# Shaping a nanobody against a DUF3888 protein

The target is a DUF3888 domain-containing protein from Bacillales, possibly just one domain of it.

Target sequence: MKRIFLFFFCFLFLLTTTANANQPTKTEATRENLLEDAVIDLLQPQMYVAVKEFYGTTYDKAFQCLKVVDIKKLHHPGSWMFEATLEGMTYSGAHSPPHDIFTVTVKKVGKIIIGF

Starting nanobody: DVQLVESGGGSVQAGGSLRLSCAASGKTSSIKAMGWFRQAPGKEREGVAAGLTSVDVSYYADSVKGRFTVSLDNAENTVYLQMNSLKPEDTALYYCAAASSNIVPVLRPKPYDYWGQGTQVTVSS

Folding the sequences together gives this model.
């Protein structure tokens, strides 16, 4: 009952995470976790835009506990227009403050970037 | 073009409870986050609790965790703050806030575009 939201904080709070009774860890190499990591990797540059706008710099800033808290298609199930919300907690240096939770919503208008 | 109206403030003795409400009207479909901030005399406005409109996630200042609960009613465009085990240190003017920005540090006031007029909470010892 009181162990309600712990996976939102990366389960890297070691003892503060609940037992694995009702939530999977985000570090397992499941298909869902790998897809989430891929979405985060592709979209996380927008989190650093937010860091620069709020702090004035990206120097010595990084995110821990990155996750996708929401993703949806914008019109109908066949749409290629997506809206995703990423969440992450900032840190400096060796995980020092400030520890601000950023949420960034990115709208993707169905274009596929083909590398090479 | 979003209006926020708080209610539910008042005076209570330490250990008591209060429930704040904030109703949003206008272009509420643009709101990405709603939250509660507070300001005591001579202090800066600080984040208390906030939630996202698109998913059931809530965030709390360390000083209120386990005592306060934020909840959103998307159908009524209303955010609530249940305040339990109140302490004299919780005495402040409480503001409802809403953000339409895609970039929200959820417990910092700067990203919030819309603010209510505030409702006073006084906790006597």
């Amino acid at each position: 009952m009181k162990r309600i939201f712990l996976f939102f904080f990366c389960f890297l709070f070691l003892l503060t995470t609940t037992a694995n009774a009702n939530q999977p860890t985000k570090t397992e190499a499941t298909r869902e976790n790998l897809l989430e990591d891929a979405v985060i990797d592709l979209l996380q540059p927008q989190m650093y835009v937010a860091v620069k706008e709020f702090y004035g710099t990206t120097y010595d800033k990084a995110f821990q506990c990155l996750k996708v808290v929401d993703i949806k298609k914008l019109h109908h199930p066949g749409s290629w227009m997506f809206e995703a919300t990423l969440e992450g907690m900032t840190y400096s240096g060796a995980h020092s403050p400030p520890h601000d939770i950023f949420t960034v919503t990115v709208k993707k208008v169905g274009k596929i970037i083909i590398g090479f | 073009d979003v209006q926020l109206v708080e209610s539910g403030g008042g005076s209570v003795q330490a250990g008591g409870s209060l429930r704040l409400s904030c109703a949003a009207s206008g272009k509420t479909s643009s709101i990405k986050a709603m939250g509660w901030f507070r300001q005591a005399p001579g202090k800066e406005r600080e984040g208390v609790a906030a939630g996202l409109t698109s998913v059931d996630v809530s965030y709390y200042a360390d000083s209120v965790k386990g005592r306060f609960t934020v909840s959103l009613d998307n159908a009524e465009n209303t955010v609530y703050l249940q305040m339990n085990s109140l302490k004299p240190e919780d005495t402040a003017l409480y503001y409802c806030a809403a953000a339409s920005s895609n970039i929200v540090p959820v417990l910092r006031p700067k990203p919030y575009d819309y603010w209510g007029q505030g409702t006073q909470v006084t906790v006597s010892s």

The target's site combines a helical patch around Ala50 and Phe54 with strands carrying Val69, Glu87 and the stretch from Asp100 to Thr105. The nanobody meets it with the CDR2 and CDR3 loops. Numbering runs sequentially along each chain, without an antibody scheme. All structures and effects here come from comparing computed models, not from measurement.

## Ser54Gly and Ile103Thr

In the binder's CDR2, Ser54 only grazes the target, while Ile103 in CDR3 rests against target Ala50 and Val104. Is changing them to glycine and threonine deleterious to binding? No, it is predicted to be advantageous, and this variant becomes the working design.

Binder Thr103 keeps both of isoleucine's partners, Gly54 makes no lasting contact, and binder Val57 now meets target Val69. Glycine may let CDR2 settle differently, but neither change can be credited alone.

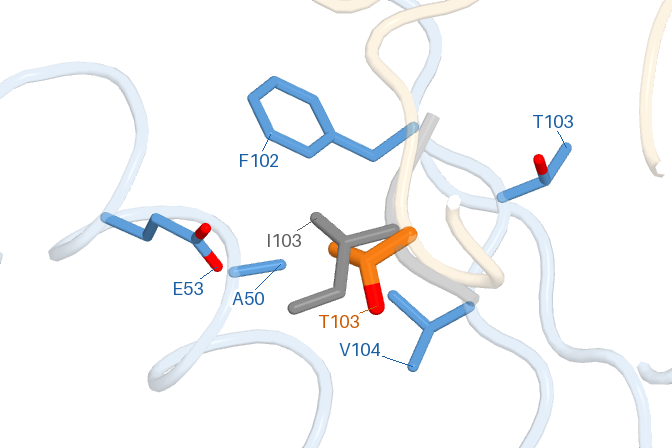
Ile103Thr is shown with the old side chain gray, the new one orange, and target Ala50, Glu53, Phe102, Thr103 and Val104 blue. In every panel, a dashed line is a polar contact in that particular model; the text follows the consensus of the predictions, so the two can differ.

## Leu52Phe and Arg108Gln

Binder Leu52 leans on target Thr103, and binder Arg108 lies against target Phe54 while forming a salt bridge with Asp100. How do phenylalanine at 52 and glutamine at 108 look for binding? Very poor: predicted binding deteriorates sharply, and the working design stays.

The variant cannot be placed reliably on the target. Crowding by the ring, loss of the charge pair, or both could be responsible.

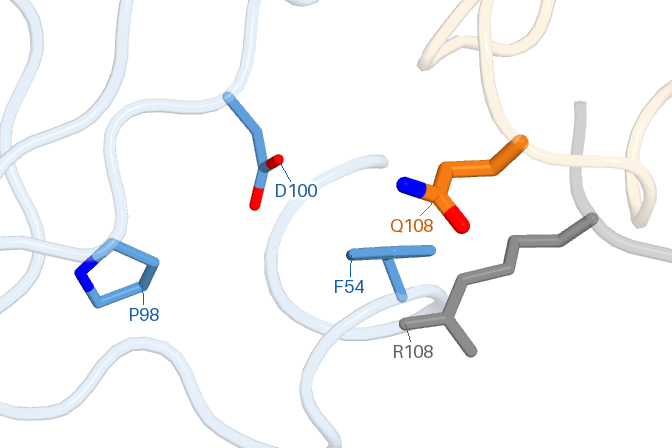
Arg108Gln is shown with target Phe54, Pro98 and Asp100.

## Thr103Pro

The binder's Thr103 touches target Ala50 and Val104. Might proline here make a weaker binder? Yes, a much weaker one in the prediction, so threonine stays.

No dependable binding arrangement emerges. The flanking binder residues normally form backbone hydrogen bonds with the target strand, and proline's constrained ring may distort that pairing.

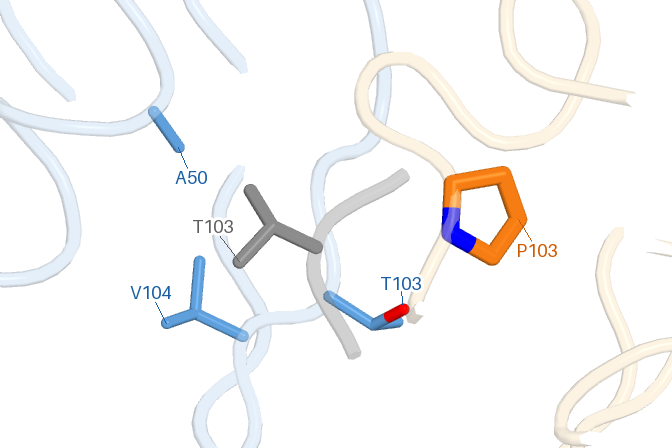
Thr103Pro is laid onto the earlier design's pose beside target Ala50, Thr103 and Val104.

## Val57Arg and Val104Asn

Binder Val57 contacts target Val69, and binder Val104 pairs backbone to backbone with target Thr103. Arginine at 57 and asparagine at 104: good idea or bad? Good idea, as predicted affinity rises, and both join the working design.

Arg57 keeps the Val69 contact and adds a salt bridge to target Glu87, despite the like charge of target Lys67 nearby. Asn104 lies against target Phe102 and hydrogen-bonds to the backbone of target Thr103. Elsewhere, binder Val55 trades target Val69 for Thr85, binder Pro105 gains target Asp100, and binder Asn102 releases target Thr105. The salt bridge plausibly helps, though the two changes arrive together.

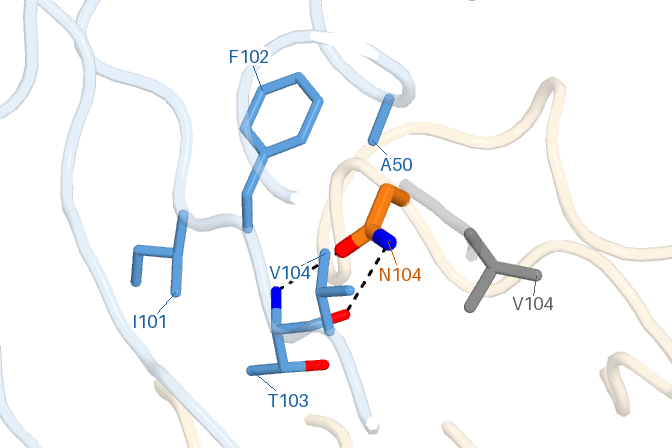
Val104Asn is shown with target Ala50, Ile101, Phe102, Thr103 and Val104.

## Lys110Glu

Lys110 in the binder's CDR3 rests on target Phe54. Is a glutamate variant worse at binding than the working design? Yes, it is predicted to be far worse and is dropped.

Its position on the target is uncertain. Glutamate offers less hydrocarbon to lay against a ring, and its negative charge may suit this aromatic patch poorly.

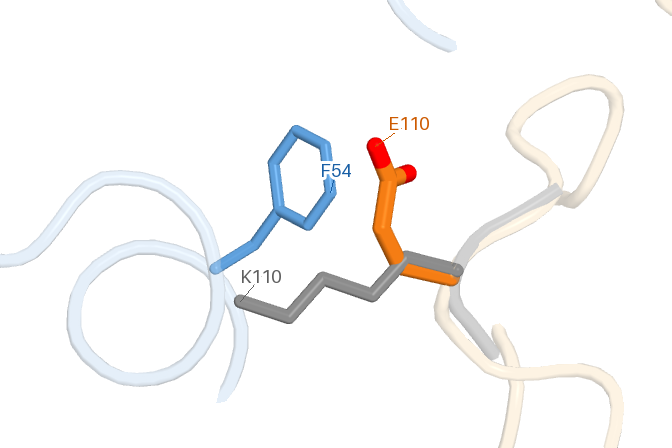
Lys110Glu is laid onto the earlier design's pose beside target Phe54.

## Asp56Ser and Arg108Gln

Asp56 in CDR2 has no steady partner on the target, whereas binder Arg108 engages target Phe54 and Asp100. Is the version with serine and glutamine a better binder? No, it is modelled as a poorer one, and neither change is kept.

Ser56 also lacks a partner. Gln108 still touches both target residues, but a hydrogen bond replaces the salt bridge to Asp100. Losing that charge attraction is the likelier cost, although serine may contribute.

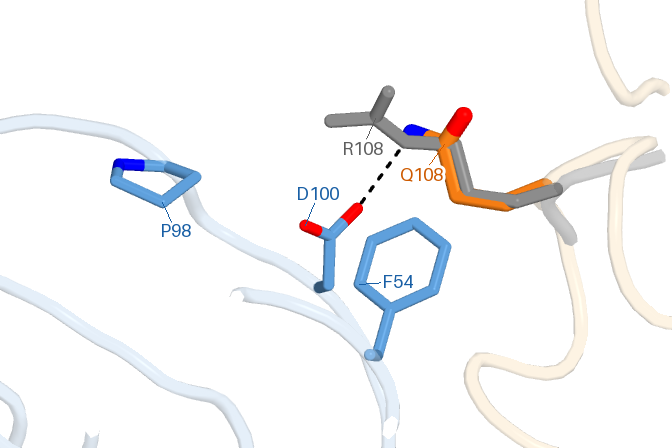
Arg108Gln appears beside target Phe54, Pro98 and Asp100.

## Ser58Asn and Val106Thr

Ser58 in CDR2 makes no lasting target contact. Val106 in CDR3 pairs with the backbone of target Ile101 and touches target Thr103. Are asparagine at 58 and threonine at 106 deleterious? Yes, predicted binding suffers, so the working design stands.

Thr106 preserves valine's contacts and Asn58 gains none, while binder Val55 loses target Thr85. The contacts explain little here, though partly burying threonine's hydroxyl could carry a cost.

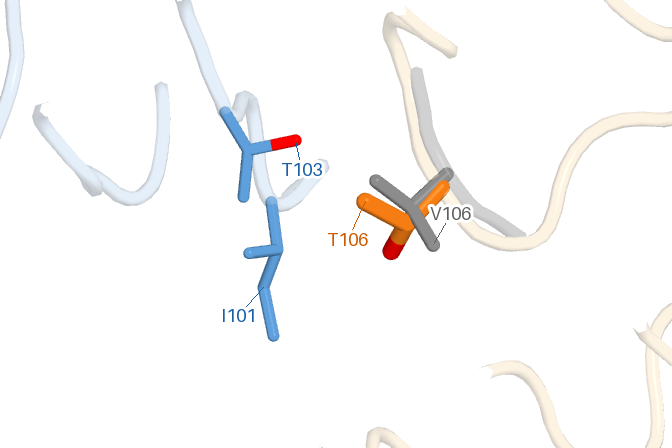
Val106Thr is shown with target Ile101 and Thr103.

## Arg57Leu

Binder Arg57 lies on target Val69 and pairs with Glu87, close to Lys67. How does leucine look here? Very poor: computed binding falls steeply, and arginine stays.

No trustworthy complex is found. Leucine cannot form the salt bridge, but neither could valine in the earlier designs. Leucine's shape may fit badly, or the design may rely more on arginine now that it carries Asn104.

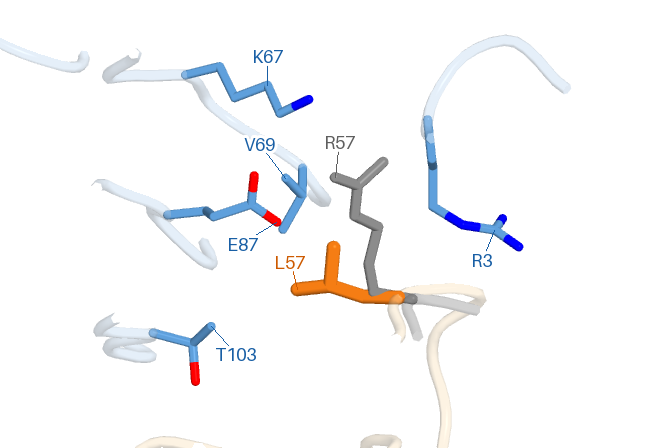
Arg57Leu is laid onto the earlier design's pose near target Lys67, Val69 and Glu87.

## Arg108Pro

Binder Arg108 spans target Phe54 and the negatively charged Asp100. Would proline make this a weaker binder? Yes, it is predicted to be weaker and is set aside.

Pro108 still meets Phe54 but loses all contact with Asp100. As with glutamine, this suggests that touching the ring cannot substitute for a positive charge reaching the aspartate.

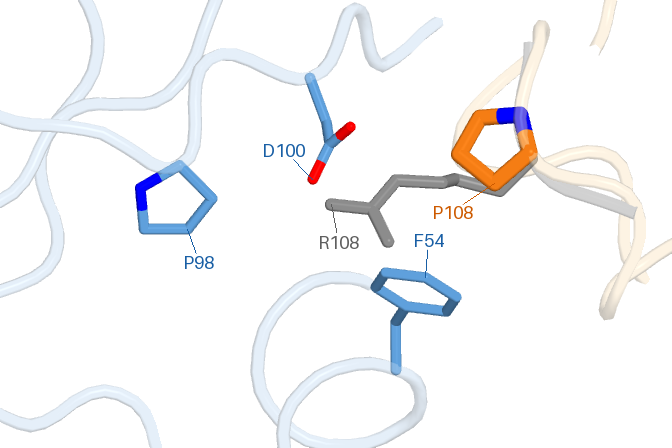
Arg108Pro is shown with target Phe54, Pro98 and Asp100.

## Tyr59Ser and Thr103Tyr

Tyr59 in CDR2 hydrogen-bonds to target Glu87 and lies across it, Ile101 and Thr103. The binder's own Thr103 by now only brushes target Thr103. Serine at 59 with tyrosine at 103: good idea or bad? Bad idea, as expected binding plunges, and both are discarded.

The model gives no convincing placement. Serine is probably too short to replace tyrosine's contacts, and a ring at 103 may crowd the site, but the effects cannot be separated.

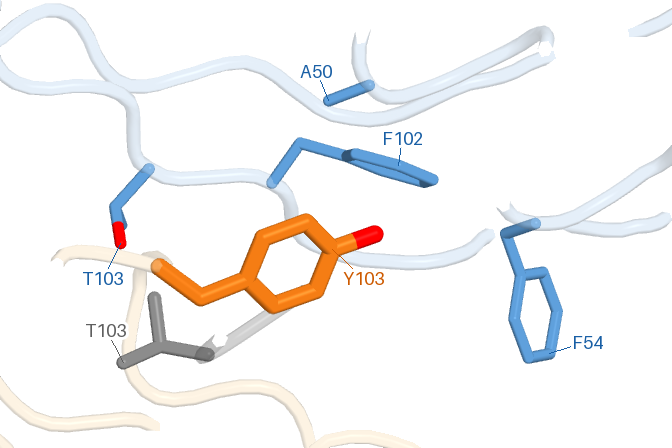
Thr103Tyr is laid onto the earlier design's pose beside target Ala50, Phe54, Phe102 and Thr103.

## Arg57Tyr and Thr103Ser

Binder Arg57 engages target Val69 and Glu87, while binder Thr103 makes only glancing contact. Is a variant with tyrosine and serine at these positions worse than the working design? Yes, far worse by prediction, so it goes no further.

Its contacts cannot be read reliably. Since leucine at 57 is damaging alone, replacing arginine is a reasonable suspect, though serine is not cleared.

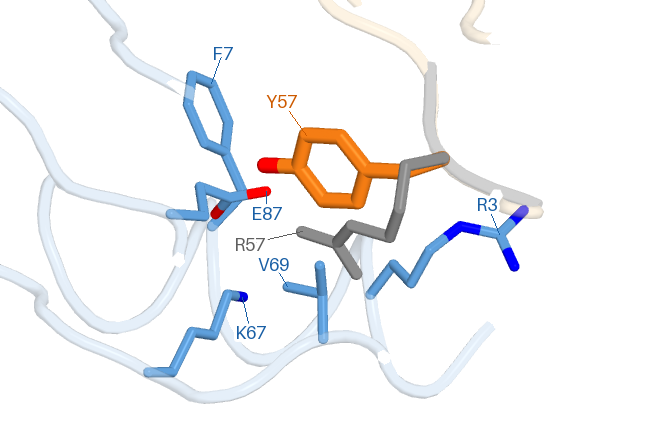
Arg57Tyr is laid onto the earlier design's pose near target Lys67, Val69 and Glu87.

## Asp56Phe

Binder Asp56 sits beside Arg57 without holding any target residue steadily. Is the phenylalanine version a better binder? No, it is computed to be much poorer, and aspartate remains.

The variant finds no clear seat on the target, which the old contacts do not explain. The variant containing Ser56 keeps its seat, so a bulky hydrophobic ring may disturb CDR2.

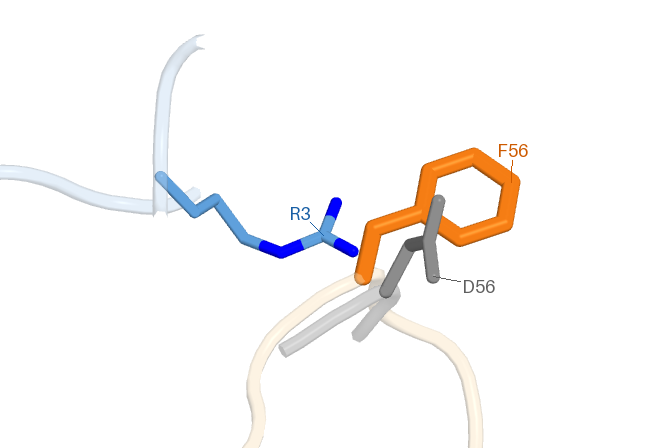
Asp56Phe is laid onto the earlier design's pose beside target Arg3.

## Pro105Val

Pro105 in CDR3 nestles among target Phe54, Asp100 and Phe102. Is valine here deleterious? No, it improves predicted binding and enters the working design.

Val105 keeps the same partners while the nanobody shifts. Binder Asn102 regains its packing and backbone hydrogen bond with target Thr105, and binder Thr103 returns to target Ala50. In exchange, binder Val55, Tyr59 and Asn104 lose their packing against target Thr85, Thr103 and Phe102, respectively. Valine favors an extended backbone, which may help CDR3 align along the target strand.

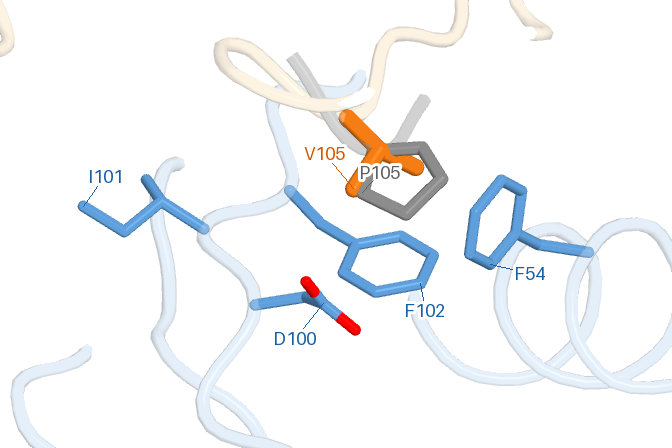
Pro105Val is shown with target Phe54, Asp100, Ile101 and Phe102.

## Arg57Phe

After that shift, binder Arg57 still touches target Val69 and pairs with Glu87. How does phenylalanine look for binding? Very poor: modelled binding deteriorates greatly, and arginine is retained.

No reliable arrangement results. Like leucine and tyrosine, phenylalanine brings bulk without charge, and any relief from repulsion by target Lys67 apparently fails to compensate.

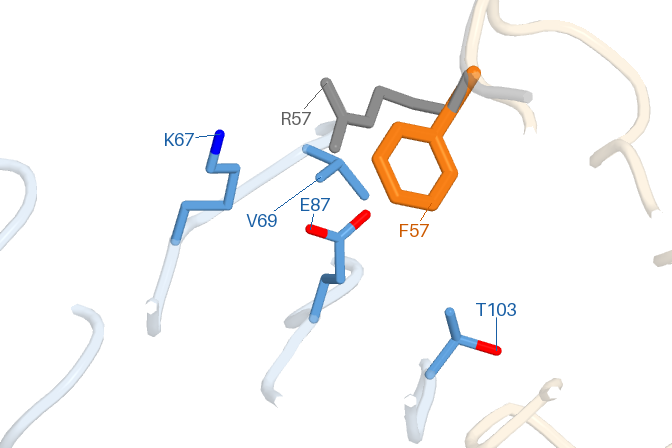
Arg57Phe is laid onto the earlier design's pose near target Lys67, Val69, Glu87 and Thr103.

## Tyr59Ser and Val106Ser

Binder Tyr59 hydrogen-bonds to target Glu87, and both it and binder Val106 press against target Ile101. Might serine at both positions weaken the binder? Yes, severely in the prediction, so the working design is unchanged.

The complex is too uncertain to inspect. Shrinking both side chains probably uncovers Ile101 and breaks the hydrogen bond to Glu87, though neither change is tested alone.

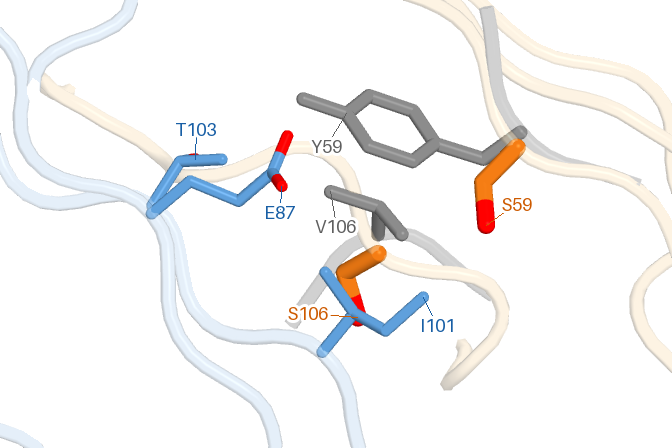
Tyr59Ser and Val106Ser are laid onto the earlier design's pose beside target Glu87, Ile101 and Thr103.

## What this target wants from a binder

The best design carries Ser54Gly, Val57Arg, Ile103Thr, Val104Asn and Pro105Val. It is predicted to bind far better than the start, with a confidently modelled interface.

Final nanobody: DVQLVESGGGSVQAGGSLRLSCAASGKTSSIKAMGWFRQAPGKEREGVAAGLTGVDRSYYADSVKGRFTVSLDNAENTVYLQMNSLKPEDTALYYCAAASSNTNVVLRPKPYDYWGQGTQVTVSS

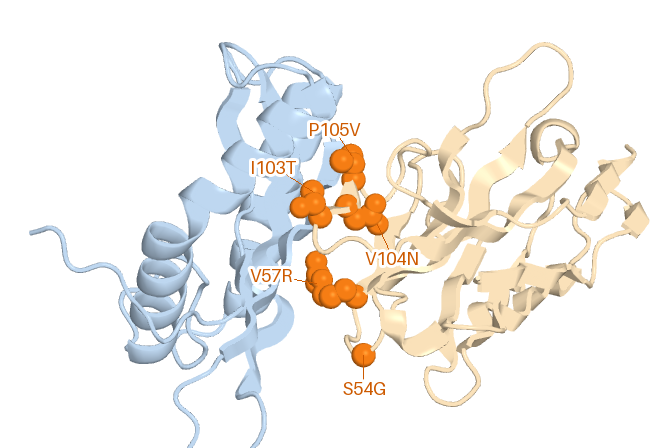
The final complex shows the target in pale blue, the binder in pale orange, and side chains that differ from the start as orange spheres.

The predictions favor a strand-like CDR3, with binder positions 102, 104 and 106 making backbone hydrogen bonds to target Thr105, Thr103 and Ile101. Valine suits binder position 105, against the target's Phe54 and Phe102, and position 106, against Ile101. Threonine fits at 103 and asparagine at 104, though neither benefit is isolated. Long, positive side chains are preferred at 108 and 110, both touching target Phe54, with Arg108 also pairing with Asp100.

In CDR2, the predictions favor Arg57 and Tyr59 converging on target Glu87, with Leu52 against target Thr103.

The single changes argue against proline at binder positions 103 and 108, glutamate at 110, leucine or phenylalanine at 57, and phenylalanine at 56. Paired changes suggest, less firmly, avoiding large rings at 52 and 103 and small polar side chains at 59 and 106.